# Shaping a minibinder against an Eggerthellaceae acyltransferase

Target acyltransferase, possibly one domain of the enzyme: MMEFVERLVCKLYRLVKMAFLRSRYGSRLDVGGPISFRNPFFCRLGPHGRMHLGRGAFFNYGCKIIAHEHIEIGADCLFGPNVQVFDFDHGHDRSDIAYKKQGMETKPVTIGSNVWLGANVVVLKGVTIGDNAIVGAGTIVSHDVPPDVTVYSKQDIRTVRH

Starting minibinder, 78 residues: MKESEDFTRIQFKANKKKQKKTLKAVKKARKKGFIVFYDEFGEDDEEFAQVAVGMRNEKQKELYEKFLEELEEIKKEN

Predicted starting complex, target first:
């Protein structure tokens, strides 16, 4: 009884949240079919941002997808907890001006279909991730990932005595 | 960042009980030195477990196959 009611409330909440996002962003947010997520889910478009969320995508809790230019996510992707996807960063090439004044640099992000991004993955601006790729938990993706491959980071923890 | 094409990916419907068993198996495999990725996804009565495992060393092939068999047994429960 209580479990059924909880599932129904969660389903309604997801529907209402998606309706709100579609209302807020209009045609700049294109949802290709039913998607699902666990809360919190942060989906934001900057003034010129556009985003496509493919059918069947799942975003685990804490995911942040923020587009200032264009983020495309294909069908049936699985995003682990706290995955972050950004098509922007702040400029820092000009040493004669303060960091927050250097403007925003954008470059589109494309994530294919059936991609699995592990927990705490960060996808940086300009990256293309091919279909069926797996990105291991904790990876910072700064370069394109070919289709059908697994990428991951290997930690090399070092200790220095005082 | 490392790139490998030699990961085996297994996905199956998994209620909370299966998720706990799967995570236990994953933790054992990690202690034996396997690179194992694990996540739980889905909503309501459509929850799934997903595992990807890579073999670092050919010497561990028998243990690797036993791990895959353990996952298949969990998948088949109920």
């Amino acid at each position: 009884m209580m479990e059924f009611v909880e599932r129904l409330v969660c389903k309604l909440y997801r529907l209402v949240k998606m309706a709100f996002l579609r209302s807020r962003y209009g045609s700049r947010l294109d949802v290709g079919g039913p998607i699902s997520f666990r809360n919190p889910f942060f989906c934001r478009l900057g003034p010129h941002g556009r985003m496509h969320l493919g059918r069947g995508a799942f975003f685990n809790y804490g995911c942040k997808i923020i587009a200032h230019e264009h983020i495309e996510i294909g069908a049936d992707c699985l995003f682990g907890p706290n995955v972050q996807v950004f098509d922007f960063d702040h400029g820092h090439d000009r040493s004669d001006i303060a960091y927050k004044k250097q403007g925003m640099e954008t470059k589109p992000v494309t994530i294919g279909s059936n991609v699995w991004l592990g927990a705490n993955v960060v996808v940086l601006k300009g990256v293309t991730i091919g279909d069926n790729a797996i990105v291991g938990a904790g990876t910072i993706v700064s370069h394109d990932v070919p289709p059908d491959v697994t990428v991951y980071s290997k930690q090399d923890i070092r200790t220095v005595r005082h | 960042m490392k790139e490998s094409e030699d990961f085996t990916r297994i996905q199956f419907k998994a209620n909370k009980k299966k998720q706990k068993k799967t995570l236990k198996a994953v933790k054992k495999a990690r202690k034996k030195g396997f690179i194992v990725f694990y996540d739980e996804f889905g909503e309501d009565d459509e929850e799934f477990a997903q595992v990807a495992v890579g073999m670092r060393n050919e010497k561990q092939k028998e243990l690797y196959e036993k791990f895959l068999e353990e996952l298949e047994e969990i998948k088949k429960e109920n």

The site had three parts. At one edge, the binder's first strand paired with target T150 and Y152. In the centre, its third and fourth strands covered target W116, beside a hydrophobic patch at target F58 and L78. Farther along, an acidic binder loop met target R7 and R14.

All structures and outcomes described here came from computation, and no affinity was measured. Each candidate was made from, and compared with, the best design so far, called the incumbent. Residues belong to the binder unless identified as the target's.

## The central sheet and its flanks

In the Y38->K candidate, predicted recognition of the target was far poorer. Y38, on the third strand, had only grazed target W116, yet the lysine variant could not be placed reliably on the target. So slight a contact did not explain the loss; the ring may instead have supported the binder's own fold.

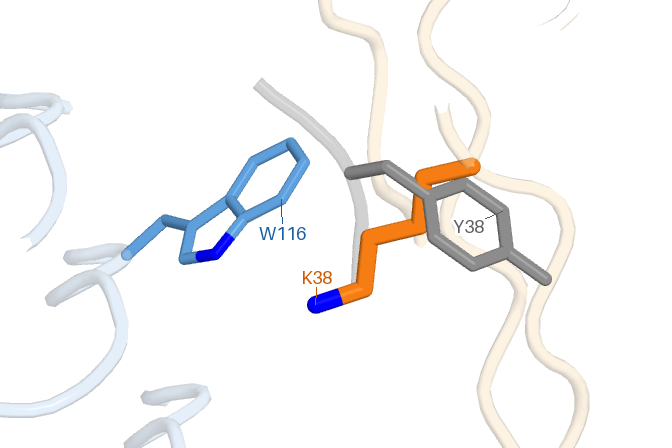
Y38->K beside target W116, with the old side chain gray, the new one orange and the target's residues blue. These views use one predicted model apiece and draw its polar contacts as dashes; the discussion ignores those that don't recur across predictions.

With F41->V, computed affinity declined relative to the incumbent. F41, also on the third strand, had rested against target F58 and L78, and the candidate had no dependable binding geometry. Valine is hydrophobic too, but was probably too short to cover this patch.

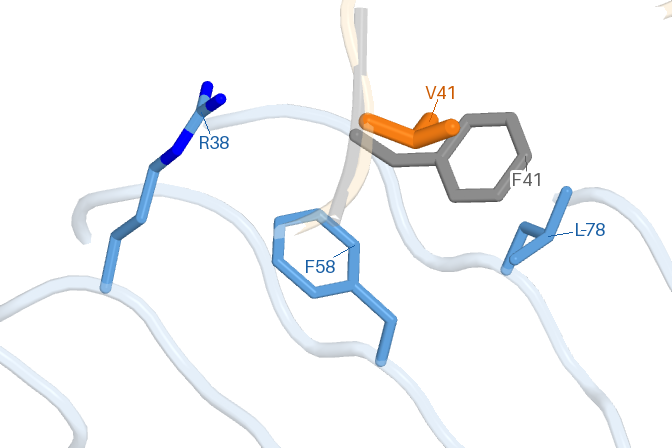
F41->V with target R38, F58 and L78.

The E3->K + S4->R + F7->L candidate was impaired in modelled binding. On the first strand, E3 had lain against target P146, V149 and V151, whereas K3 hardly reached the surface; R4 touched target V149 but lacked serine's backbone hydrogen bond to target T150. On the second strand, L7 kept the contact with target T150 but lost target Y152. Loosened strand pairing was a plausible cause, although the acidic loop also shifted.

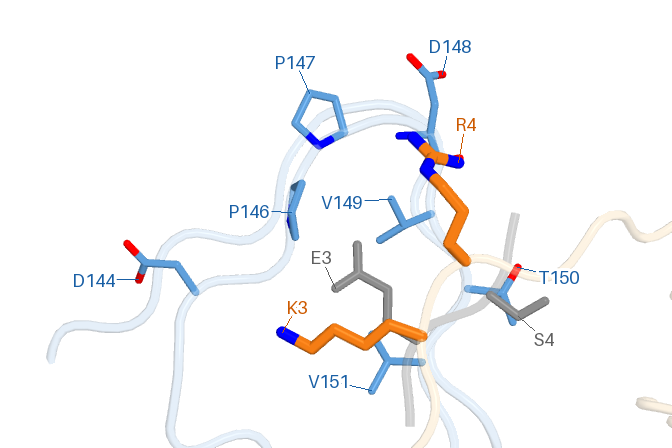
E3->K + S4->R near target P146, V149, T150 and V151.

For R9->I + E40->K, predicted affinity was sharply down. R9, on the second strand, had touched target I134, and the backbone of third-strand E40 had hydrogen-bonded to target N60. No trustworthy complex emerged. A lysine may have been unwelcome near the target's arginines, but its effect could not be separated from the loss of R9.

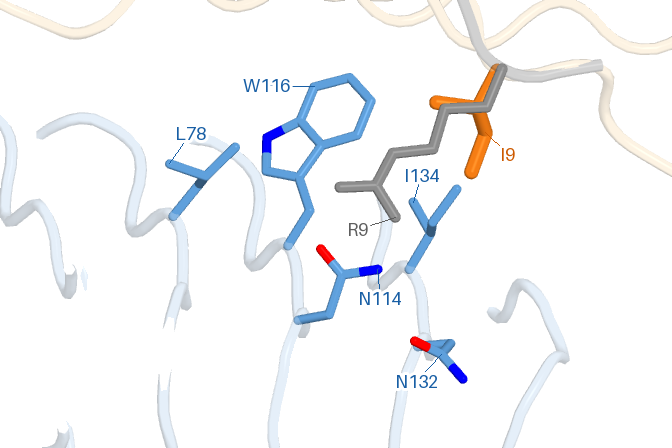
R9->I, overlaid on the incumbent's pose, near target N114, W116 and I134.

Given F41->Y, the binder was expected to hold the target about as strongly as before. Tyrosine met target F58 and L78 just as phenylalanine had, suggesting that the ring mattered and the hydroxyl was tolerated. The starting design remained the incumbent.

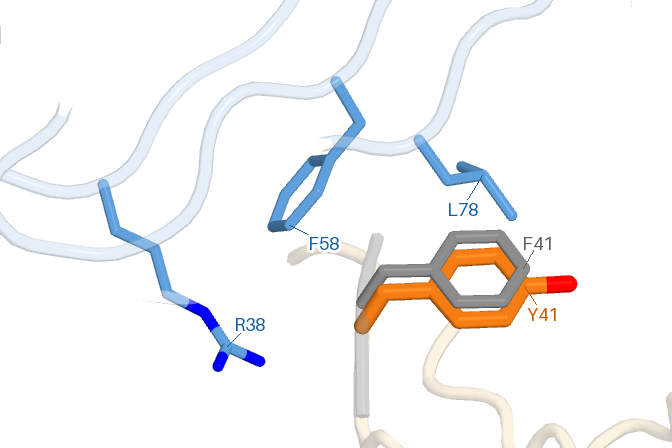
F41->Y with target R38, F58 and L78.

For predicted binding, S4->T + D39->H was highly detrimental. S4 had paired with the backbone of target T150, and D39, on the third strand, had lain against target W116. The candidate's placement was uncertain. Histidine might have crowded the tryptophan, though neither mutation was tested alone.

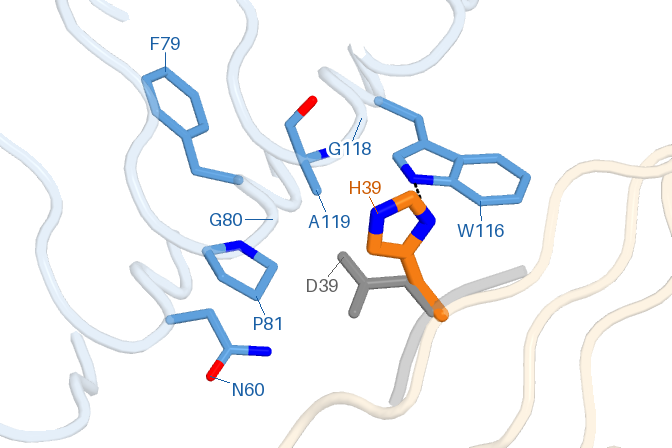
D39->H among target N60, P81 and W116.

In the K2->P + F37->Y + D39->V candidate, modelled recognition was far poorer, and no reliable complex was found. K2 had shared a backbone hydrogen bond with target Y152, third-strand F37 had covered target W116, G136 and Y152, and D39 had adjoined the same tryptophan. Each mutation carried a possible cost: proline lacks an amide hydrogen for strand pairing, tyrosine adds a hydroxyl to accommodate, and valine removes a polar group.

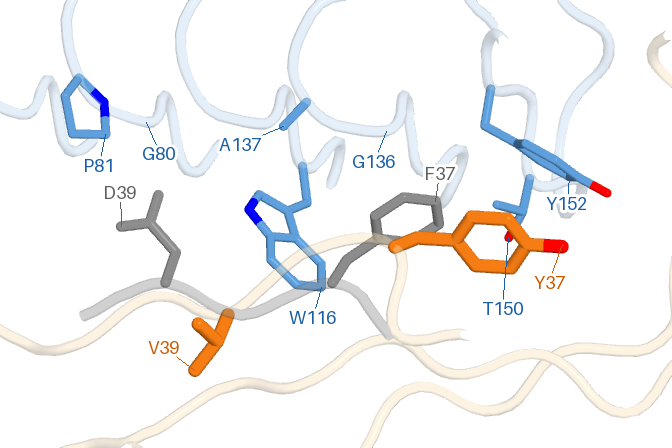
F37->Y + D39->V, overlaid on the incumbent's pose, near target W116, G136 and Y152.

In silico, the affinity of R9->Y + I35->L + E43->D fell below the incumbent's. R9 had contacted target I134; in the loops, I35 had met target Y152, while E43 had formed a salt bridge with target R14 and a hydrogen bond with target S36. The new contacts could not be assigned with confidence. The shorter reach of aspartate was one possible explanation.

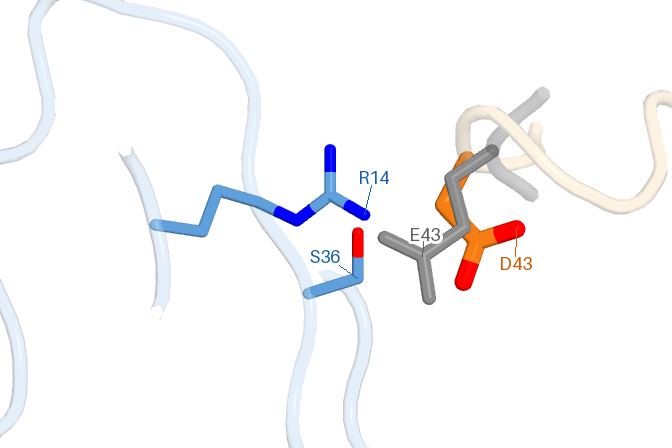
E43->D beside target R14 and S36.

## The edge strand and the neighbouring sheet

The K2->E + E3->I candidate was improved in predicted binding. E2 preserved the backbone hydrogen bond to target Y152 and removed a positive charge from beside target K154. I3 placed a hydrophobic side chain on target V149 and V151, although it lost target P146, and D44 left target R7. Relief of repulsion and a better match to the valines could both have helped. This candidate became the incumbent.

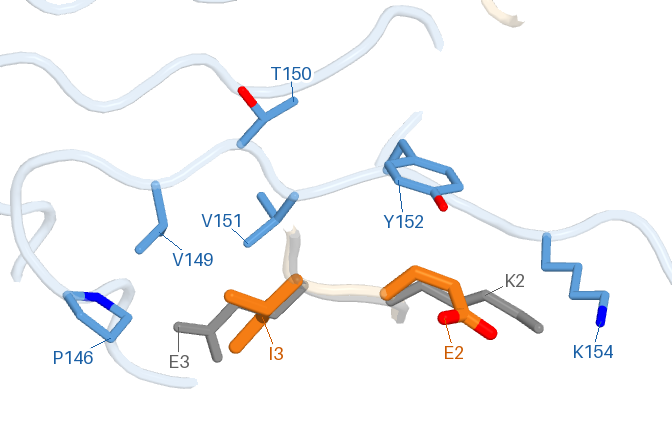
K2->E + E3->I along target V149, V151, Y152 and K154.

For I3->F + E43->Q, computed affinity was down. F3 reached farther than isoleucine, adding target V145 and P146, and M1 picked up target H143. Neutral Q43, however, gave up the salt bridge to target R14 and only brushed target S36, while G42 lost a backbone hydrogen bond to target R38. The losses in the loop may have outweighed the extra packing.

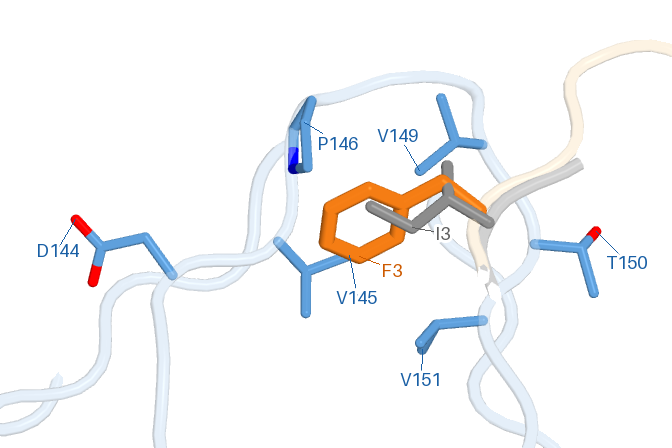
I3->F near target V145, P146, V149 and V151.

Given F37->R + Q50->R, the binder was expected to hold the target much less strongly. Both F37 and fourth-strand Q50 had lain against target W116, and the candidate found no convincing placement. Two long, charged side chains were probably costly to bury on this largely nonpolar surface.

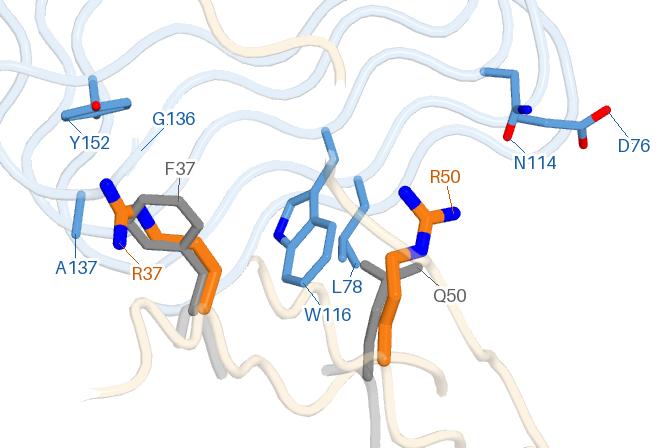
F37->R + Q50->R around target L78, W116 and Y152.

For modelled binding, E5->W + F41->M + E47->F was severely detrimental. E5, in a loop, had only skimmed target D148 and V149, as fourth-strand E47 had target R38, whereas F41 had covered target F58 and L78. The new geometry was unresolved. Losing the ring at position 41 would fit the valine result, but the two added aromatics could also have been responsible.

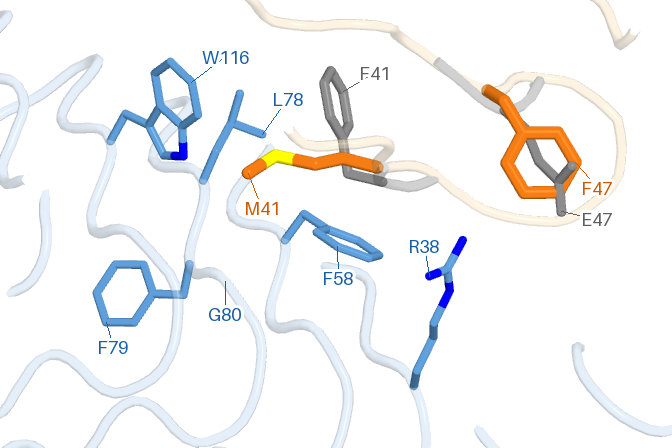
F41->M + E47->F near target R38, F58 and L78.

## The acidic loop

In the G42->D candidate, predicted recognition was essentially unchanged. Glycine's backbone hydrogen bond to target R38 gave way to a salt bridge with that arginine and a contact with target F58. D45 gained salt bridges to target K11 and R14, but E43 lost its bridge to target R14 and E40 its backbone bond to target R38. The gains and losses apparently cancelled, and the mutation was not kept.

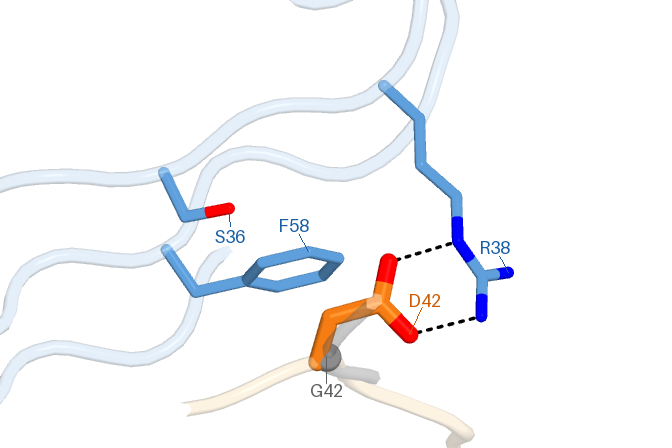
G42->D with target S36, R38 and F58.

With I3->M + G42->D, computed affinity was on par with the incumbent's. The loop traded partners much as before, D42 pairing with target R38 and D45 replacing E43 at target R14. On the first strand, M3 kept target V151 and exchanged target V149 for P146. One hydrophobic side chain seemed to serve about as well as the other, and the incumbent stood.

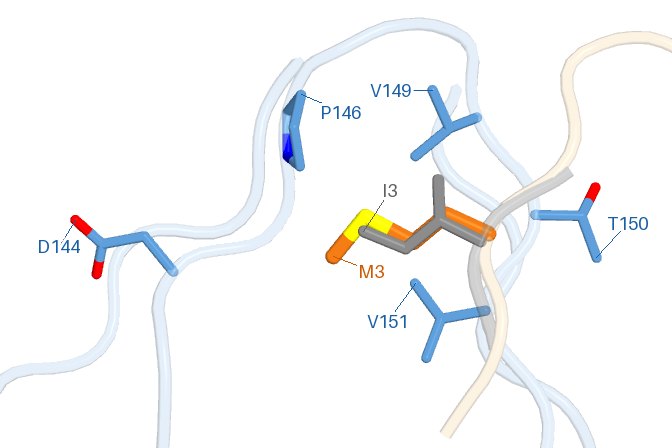
I3->M near target P146, V149 and V151.

## The surface around target W116 and Y152

The Q50->A candidate was improved in modelled binding. Alanine, on the fourth strand, still touched target W116, and D44 regained its contact with target R7. Because this mutation came alone, the gain could be assigned to it. A methyl group probably fitted against the indole ring more easily than a flexible polar amide that had to shed water. A50 was carried forward.

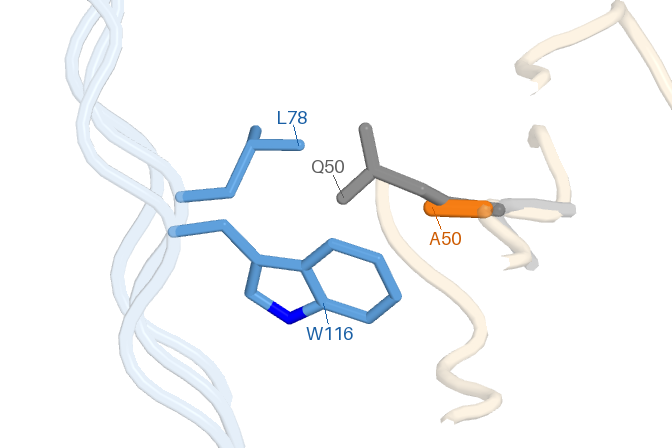
Q50->A beside target L78 and W116.

For S4->Y + F37->L, predicted affinity dropped steeply. S4 had paired with target T150, and F37 had spanned target W116, G136, T150 and Y152; the candidate could not be positioned with confidence. Leucine may have been a poor substitute for a flat ring, although a bulky tyrosine could equally have disturbed the first strand.

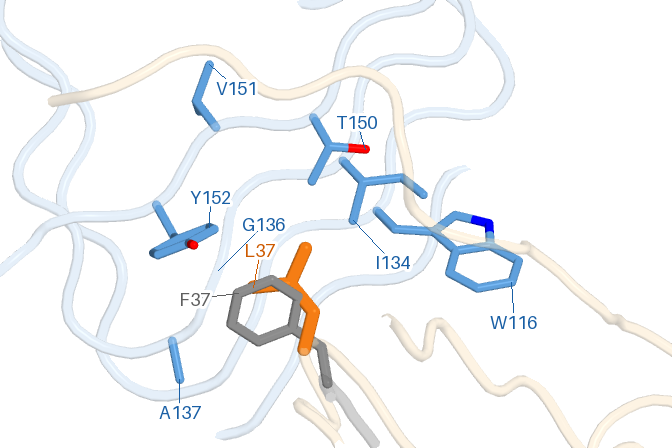
F37->L among target W116, G136, T150 and Y152.

Given K20->E + F41->Y + R56->E, the binder was expected to hold the target more strongly. Loop residue R56 had sat near the like charge of target K154, whereas E56 hydrogen-bonded to target Y152. Y41 kept target F58 and L78, but not the contacts that F41 had by then with target F79, G80 and W116. Elsewhere, D39 gained a hydrogen bond to target N60 and F48 left target L78.

Position 20, in the first helix, made no lasting contact in either form, and F41->Y alone had been neutral earlier. The charge reversal at position 56 was therefore the likeliest contributor, though it was never isolated. All three mutations entered the incumbent.

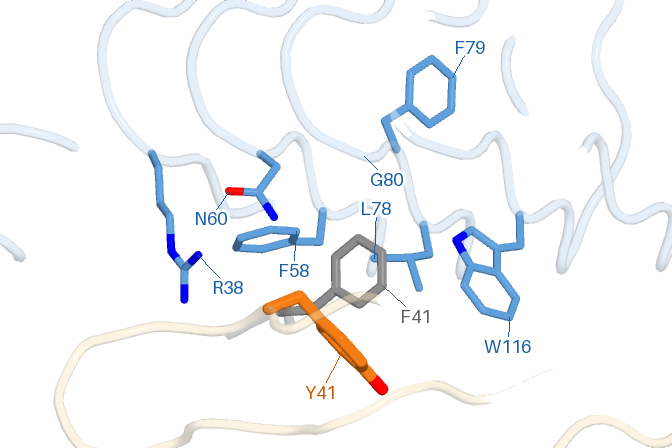
F41->Y with target F58, N60, L78 and W116.

For computed binding, D39->E + E47->P + K66->E was neutral. E39 preserved the hydrogen bond to target N60 and the contact with target W116, and also reached target L78, while E43 lost its packing against target R14. Position 47, on the fourth strand, and position 66, in the second helix, had no steady partner on the target before or after, which may explain their tolerance. The incumbent was retained.

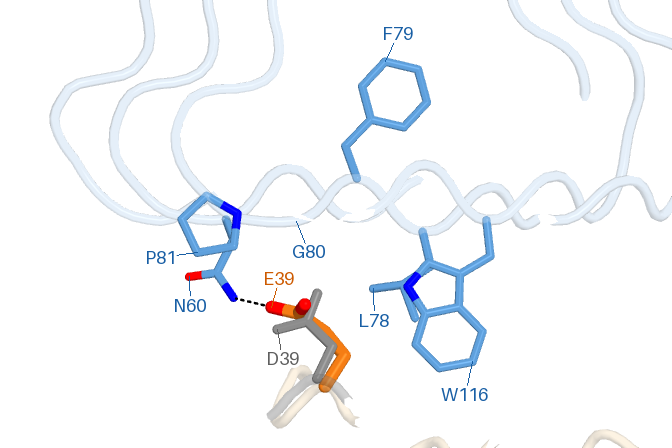
D39->E among target N60, L78 and W116.

In the D39->E + F48->K candidate, predicted recognition was intact but no better. E39 again added target L78 to its contacts with target N60 and W116, and fourth-strand position 48 engaged the target consistently as neither phenylalanine nor lysine. Either acid thus seemed acceptable at position 39. Neither mutation was adopted.

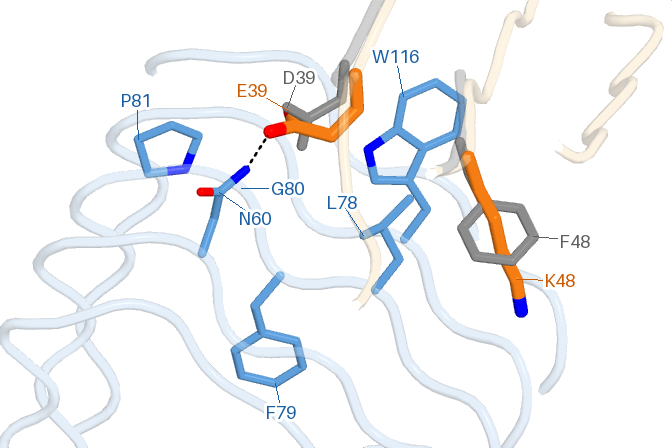
D39->E + F48->K with target N60, L78 and W116.

## The interface as a whole

The best design carried K2->E + E3->I + K20->E + F41->Y + Q50->A + R56->E, and its predicted binding was far better than that of the starting design.

Final minibinder: MEISEDFTRIQFKANKKKQEKTLKAVKKARKKGFIVFYDEYGEDDEEFAAVAVGMENEKQKELYEKFLEELEEIKKEN

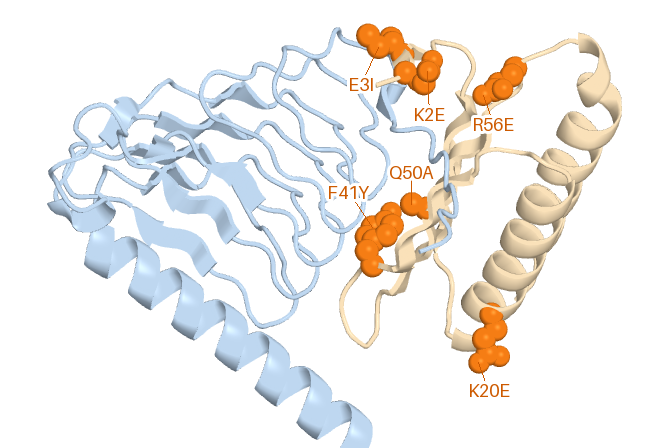
The final complex, with the target pale blue, the binder pale orange and the side chains that differ from the start as orange spheres.

In the centre, the predictions favored close packing around target W116, with phenylalanine at binder position 37, alanine at 50 alongside the unvaried A52, and either acid at 39 to bond with target N60. At position 41 they favored an aromatic ring, phenylalanine or tyrosine, over target F58 and L78.

At the edge, they favored intact backbone pairing from positions 2 and 4 to target Y152 and T150, a hydrophobic residue such as isoleucine or methionine at 3, and acids in place of bases at 2 and 56, near target K154. In the loop, they favored an acid able to reach target R14, a role filled by E43.

The predictions argued against lysine at 38 and valine at 41. Every candidate that replaced S4, R9, F37 or E43 also fared worse, although those mutations always came with others, so the case for keeping each was less direct.